The target is a bacterial polymerase beta nucleotidyltransferase domain-containing protein.

Target sequence: MSEFLSTLPEEFQKDIYSAIEILKNAGCKEIFIFGSLVTGTYREDSDIDIAIKGCLPENYFALLGKLMTTLSRPVDLINLDREDPFSQYLEKEGDLYRVS

Starting nanobody, numbered sequentially along the chain: QVQLQESGGGLVQAGGSLRLSCAASGRTFSINAMGWYRQAPGKEREFVATIERNGRTYYADSVKGRFTISRDNAKNTVYLQMNSLKPEDTAVYYCAAMEGYRLGPGVYRYRQYYWGQGTQVTVSS

Co-folded model of the target and the binder:
Amino acid sequence: MSEFLSTLPEEFQKDIYSAIEILKNAGCKEIFIFGSLVTGTYREDSDIDIAIKGCLPENYFALLGKLMTTLSRPVDLINLDREDPFSQYLEKEGDLYRVS
Amino acid sequence: QVQLQESGGGLVQAGGSLRLSCAASGRTFSINAMGWYRQAPGKEREFVATIERNGRTYYADSVKGRFTISRDNAKNTVYLQMNSLKPEDTAVYYCAAMEGYRLGPGVYRYRQYYWGQGTQVTVSS
Repeated sequence: MSEFLSTLPEEFQKDIYSAIEILKNAGCKEIFIFGSLVTGTYREDSDIDIAIKGCLPENYFALLGKLMTTLSRPVDLINLDREDPFSQYLEKEGDLYRVS
Repeated sequence: QVQLQESGGGLVQAGGSLRLSCAASGRTFSINAMGWYRQAPGKEREFVATIERNGRTYYADSVKGRFTISRDNAKNTVYLQMNSLKPEDTAVYYCAAMEGYRLGPGVYRYRQYYWGQGTQVTVSS
């Protein structure tokens, strides 16, 4: 467990660990969080922002659907391997924190 | 909120076909993808197919080549054409509408799913 993750409220930690398990079981090589959880600006009702690498792009909605039905809060899932402008921004300028 | 109305389920012999429809109404302006998931008794809900607002489609491996998803943007309606049905396709099929943000041409973030009540598809051997 990352030392950073242990500083988050317990419910965020539970959701993040559930997400890591789901994504690793699907074969994702790298898993990151970003956004308010990393910058410290989160609120109790904040989404979990997740970025991934090494997952088949065609599995995106299977993974998103499972995350949305398993986690206690909304999830924002970004596949960095798409290399769209937002993914490129996250890799260059974003505060990605690797959790797996 | 978004309301989803599914139709087209039923009983069919193996090898047969069905076409599911799902119409979305309400606050649909931020719905950037629609799709289908299914749940058999005692199993978790699983992905079947999705179509994004820009027309990009995604399919589960188990249905590729047999199922075709399409949409009518003017009616906020998505269709699932299911051909060569197998007993393993028996499930409750749920329409999903995926709310999110447009980040650019063809680039979407998804934050919220809305689910229909489901329609039963039964494929007899």

Nothing here is measured; every structure and outcome is a prediction.

## Positions 98, 107 and 110

What do leucine, threonine and valine in place of the binder's Met98, Val107 and Tyr110 do to the complex? They strengthen it in the prediction, making this mutant the incumbent.

The binder shifts. Val110 gives up tyrosine's contacts with target Tyr60 and Phe61, but its backbone hydrogen-bonds to target Asp76. Thr107 bonds to the backbone of target Asn79, binder Tyr108 engages target Tyr60, and Leu98 only grazes the surface. The smaller residue at 110 may let the CDR3 loop settle better.

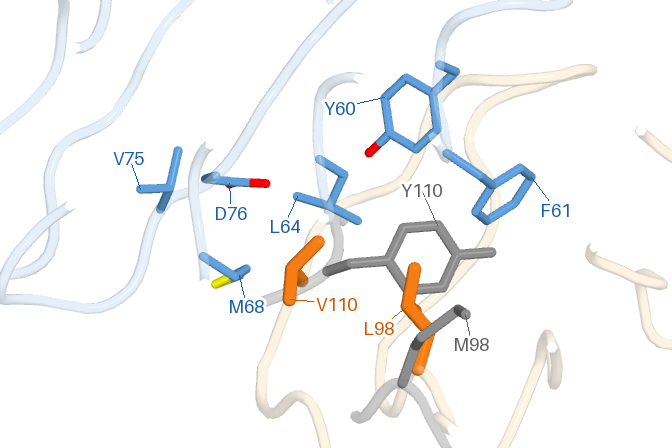
Valine and leucine (orange) replace binder Tyr110 and Met98 (gray), near target Phe61, Leu64 and Asp76 (blue). Here and below, any dashes link polar atoms that lie close in one sampled model; the discussion ignores those that don't recur across predictions.

## Positions 58 and 98

How do histidine and glutamate in place of binder Tyr58 and Leu98 affect affinity? Predicted affinity falls sharply.

No reliable pose emerges, so contacts cannot explain why. Leu98 lies near the target's hydrophobic Phe61 and Leu64, where burying a charge would plausibly be costly.

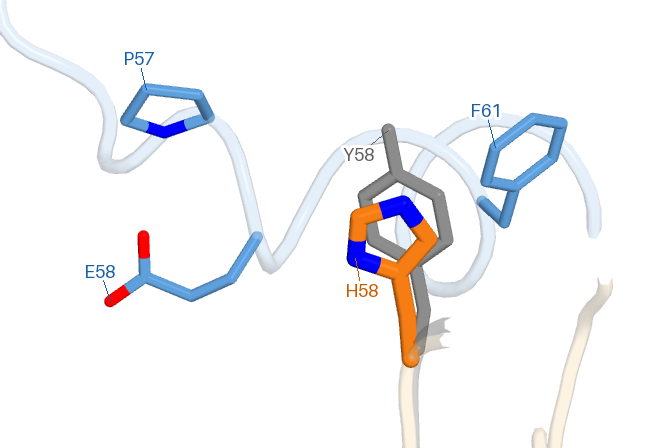
Histidine replacing binder Tyr58, overlaid on the earlier pose near target Glu58 and Phe61.

## Positions 98 and 109

With isoleucine and lysine in place of binder Leu98 and Arg109, is binding tighter, looser or the same? Looser, as modelled.

Ile98 makes fuller contact with target Phe61 and Leu64. Lys109 pairs with target Asp49 as well as Asp76, but loses arginine's contacts with target Ile78 and Phe86, suggesting that charge alone is insufficient.

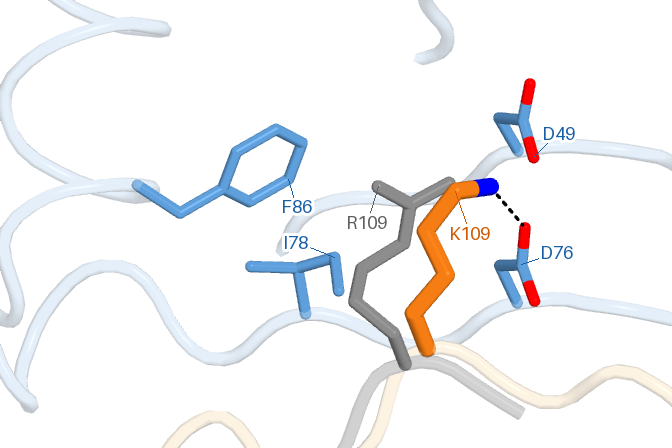
Lysine replacing binder Arg109, near target Asp49, Asp76, Ile78 and Phe86.

## Positions 104 and 113

Would serine and methionine in place of binder Gly104 and Tyr113 tighten or loosen the grip? They are predicted to tighten it, and both carry forward.

Ser104 brushes target Arg82 and Asp84, while Met113 keeps tyrosine's partners, target Leu64 and Met68. Binder Leu98 settles against Leu64, although binder Thr107 loses its hydrogen bond. Flexible methionine may fit this hydrophobic patch better.

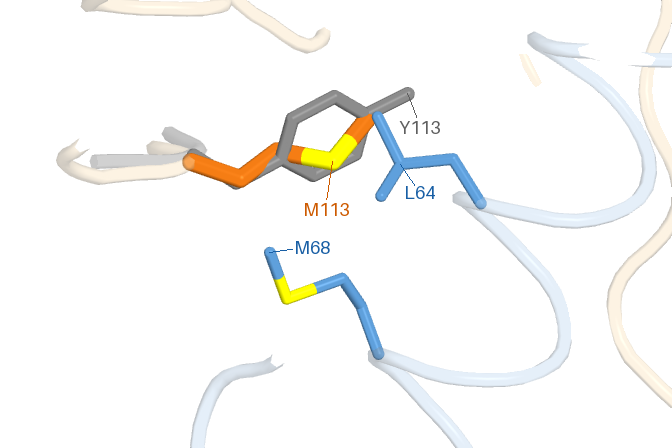
Methionine replacing binder Tyr113, beside target Leu64 and Met68.

## Positions 50 and 103

Do tyrosine and methionine in place of binder Thr50 and Leu103 raise binding? No, they greatly lower predicted binding.

Tyr50 meets target Phe61 as threonine does, adding bulk without a new partner. Met103 keeps target Phe86 but loses Ile78 and Asp84, so branched leucine may fill that site better.

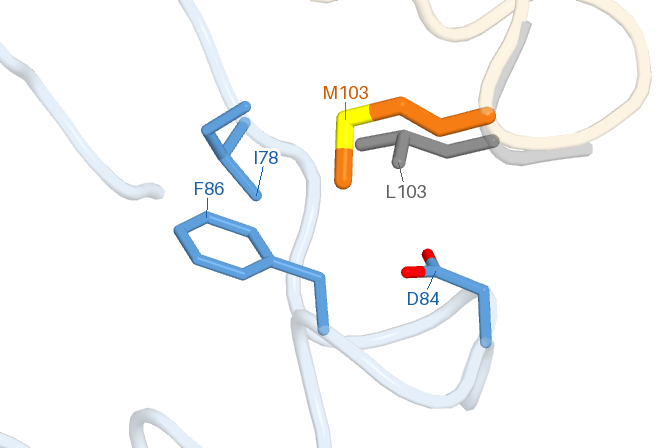
Methionine replacing binder Leu103, near target Ile78, Asp84 and Phe86.

## Positions 54 and 112

What do aspartate and lysine in place of binder Asn54 and Gln112 do to the complex? They are computed to strengthen it, giving a new incumbent.

Neither position touches the target steadily, before or after. Binder Glu52 regains contact with target Phe61, but the contacts leave the gain largely unexplained.

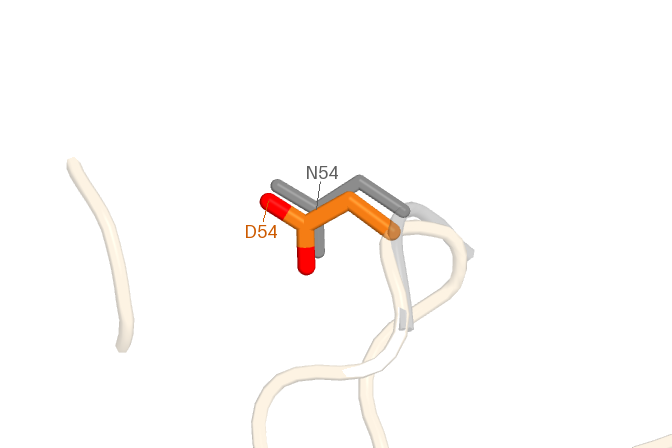
Aspartate replacing binder Asn54, with no target residue close enough to draw.

## Positions 54, 107 and 110

How does affinity respond to asparagine, valine and tyrosine in place of binder Asp54, Thr107 and Val110? It drops steeply in the prediction.

Position 107 trades target Arg82 for Asp84. Tyr110 reaches target Tyr60 and Phe61 but loses the backbone bond to Asp76. Binder Arg56 also approaches target Arg82, a likely repulsion.

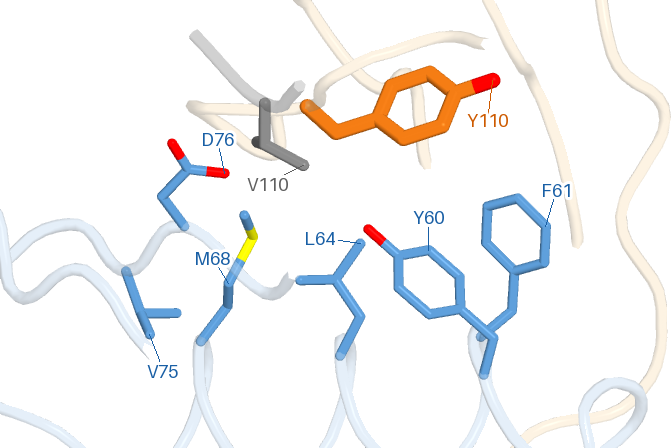
Tyrosine replacing binder Val110, near target Tyr60, Phe61 and Asp76.

## Positions 103 and 109

Is binding tighter, looser or unchanged with histidines in place of binder Leu103 and Arg109? Much looser, by prediction.

His103 loses target Asp84. His109, shorter and mostly neutral, exchanges the salt bridge to target Asp76 for a hydrogen bond and no longer reaches Ile78 or Phe86.

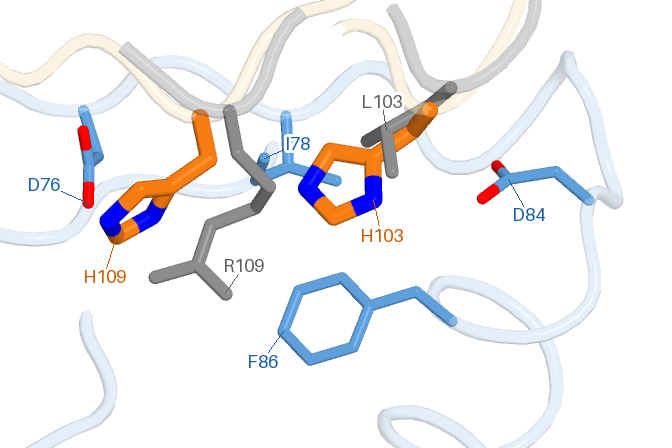
Histidines replacing binder Leu103 and Arg109, near target Asp76, Ile78, Asp84 and Phe86.

## Positions 107 and 110

Would valine and tyrosine in place of binder Thr107 and Val110, with Asp54 retained, tighten or loosen the grip? They loosen the modelled grip considerably.

The backbone bond to target Asp76 disappears again, and binder Leu103 leaves target Ile78 and Asp84. This pair of substitutions is thus harmful without any change at 54.

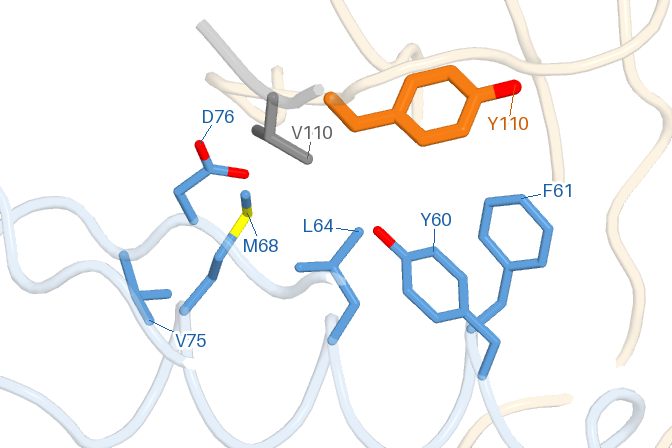
Tyrosine replacing binder Val110, beside target Phe61, Leu64 and Asp76.

## Positions 50, 98 and 109

Do tryptophan, methionine and phenylalanine in place of binder Thr50, Leu98 and Arg109 improve binding? No, expected binding is far weaker.

Trp50 still meets target Phe61, but Met98 only skims Phe61 and Leu64. Uncharged Phe109 touches target Asp76 without a salt bridge and loses Ile78 and Phe86.

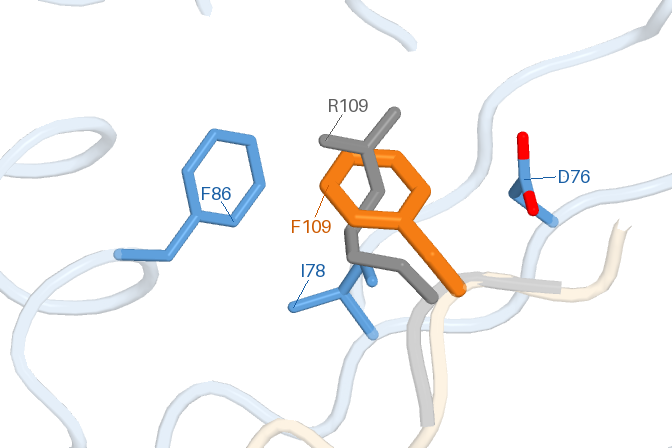
Phenylalanine replacing binder Arg109, near target Asp76, Ile78 and Phe86.

## Positions 107 and 108

What happens to the complex with aspartate and tryptophan in place of binder Thr107 and Tyr108? It is predicted to weaken greatly.

The binder repositions, and Asp107 has no lasting partner. Trp108 moves to target Phe34 and Phe86, abandoning Phe61 and the backbone bond to Tyr60. Its larger ring may not fit tyrosine's site.

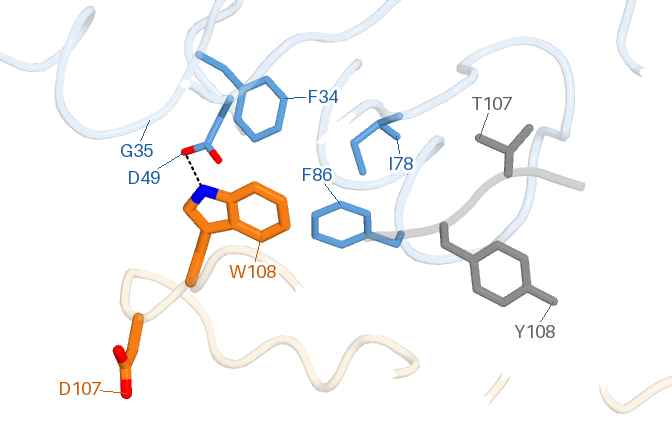
Tryptophan and aspartate replacing binder Tyr108 and Thr107 near target Phe34 and Phe86, with the old binder overlaid on the new pose.

## Positions 107, 108 and 110

How do isoleucine, tryptophan and tyrosine in place of binder Thr107, Tyr108 and Val110 affect affinity? Computed affinity decreases sharply.

Ile107 keeps target Arg82 and adds Asp84, but Trp108 makes no stable contact. The backbone bonds to target Tyr60 and Asp76 vanish, perhaps because the added bulk unseats the loop.

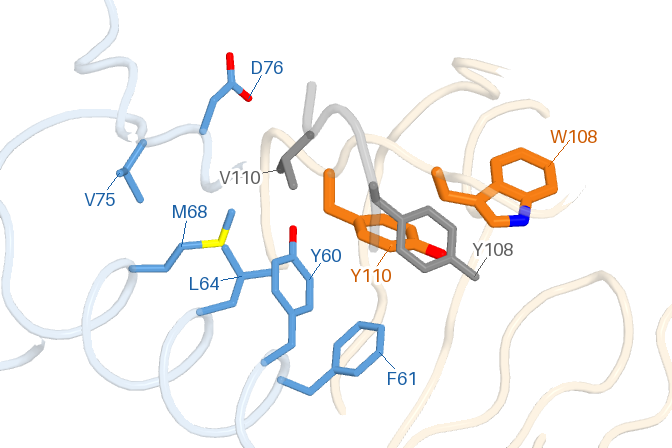
Tyrosine and tryptophan replacing binder Val110 and Tyr108, near target Tyr60, Phe61 and Asp76.

## Positions 98, 107 and 110 revisited

What is the verdict on methionine, valine and tyrosine in place of binder Leu98, Thr107 and Val110? Far looser predicted binding.

Restoring these starting residues costs position 98 its contact with target Leu64, and position 110 its bond to target Asp76. The later substitutions evidently cannot compensate.

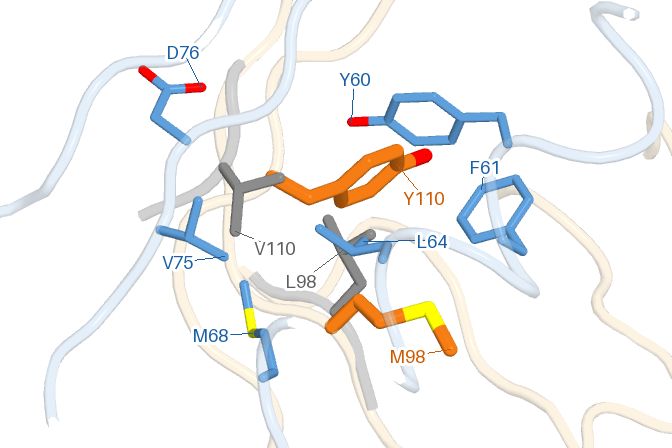
Tyrosine and methionine replacing binder Val110 and Leu98, near target Phe61, Leu64 and Asp76.

## Positions 33 and 98

Would valine and tyrosine in place of binder Ala33 and Leu98 tighten or loosen the grip? Loosen it greatly, in the model.

Both keep their partners, and Tyr98 adds a hydrogen bond to the backbone of target Phe61. However, binder Tyr37 loses target Gly65, and binder Leu103 loses target Ile78 and Asp84. Crowding around Phe61 may be responsible.

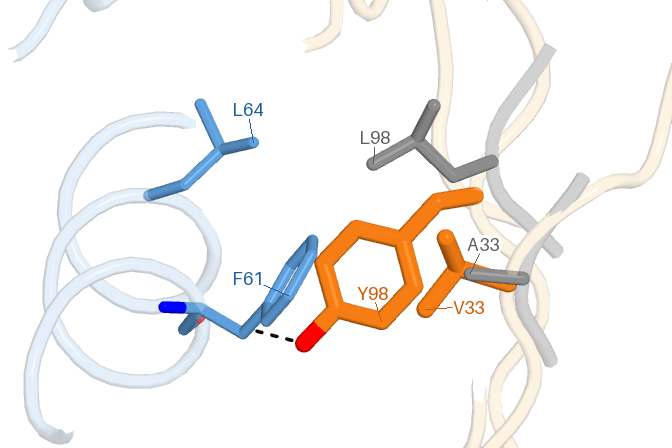
Tyrosine and valine replacing binder Leu98 and Ala33, beside target Phe61 and Leu64.

## Positions 106 and 108

Do alanine and phenylalanine in place of binder Gly106 and Tyr108 raise binding? No, they are predicted to lower it substantially.

Ala106 meets target Asp81, while Phe108 leaves target Phe61 and switches its backbone bond from Tyr60 to Asn79. The loop may depend on glycine's flexibility, tyrosine's hydroxyl or both.

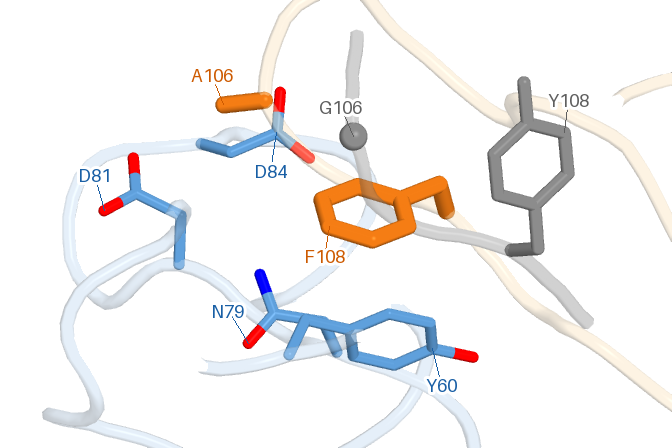
Phenylalanine and alanine replacing binder Tyr108 and Gly106 near target Tyr60, Asn79 and Asp81, with the old binder overlaid on the new pose.

## Positions 58 and 104

What do methionine and tryptophan in place of binder Tyr58 and Ser104 do to the complex? They weaken the predicted complex severely.

Met58 keeps target Phe61 and adds Glu58. Trp104 rests against target Asp84 and Pro85, possibly displacing binder Leu103, which loses target Ile78 and Asp84.

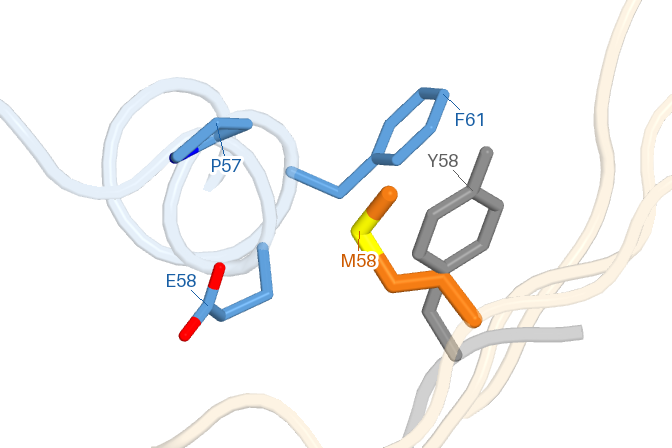
Methionine replacing binder Tyr58, near target Pro57, Glu58 and Phe61.

## What the target wants

The best design is the incumbent carrying Asp54, Leu98, Ser104, Thr107, Val110, Lys112 and Met113. Its interface is confidently modelled, and it is predicted to bind far better than the starting nanobody.

Final sequence: QVQLQESGGGLVQAGGSLRLSCAASGRTFSINAMGWYRQAPGKEREFVATIERDGRTYYADSVKGRFTISRDNAKNTVYLQMNSLKPEDTAVYYCAALEGYRLSPGTYRVRKMYWGQGTQVTVSS

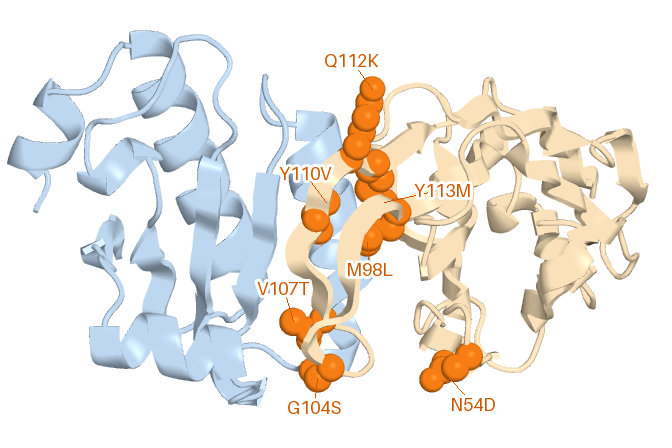
The final complex, with the target pale blue, the binder pale orange and substituted side chains as orange spheres.

The predictions favor surrounding target Phe61 with the binder's small Ala33 and Thr50 and aromatic Phe47, Tyr58 and Tyr108, while aliphatic Leu98, Val110 and Met113 cover target Leu64. In the framework, binder Tyr37 bonds to the Phe61 backbone and binder Glu44 pairs with target Lys66, though neither is varied.

Around target Asp76, Ile78 and Phe86, they favor the binder's branched Leu103 and long, positive Arg109. Compact Thr107 and Val110 are preferred as a pair, apparently helping the loop's backbone bond to the target.

They disfavor mutants that add bulk at binder positions 33, 50, 98, 104, 108 or 110, put a charge at 98, or replace Gly106, Tyr108 or Arg109. Because every mutant combines substitutions, each single-position preference remains an inference.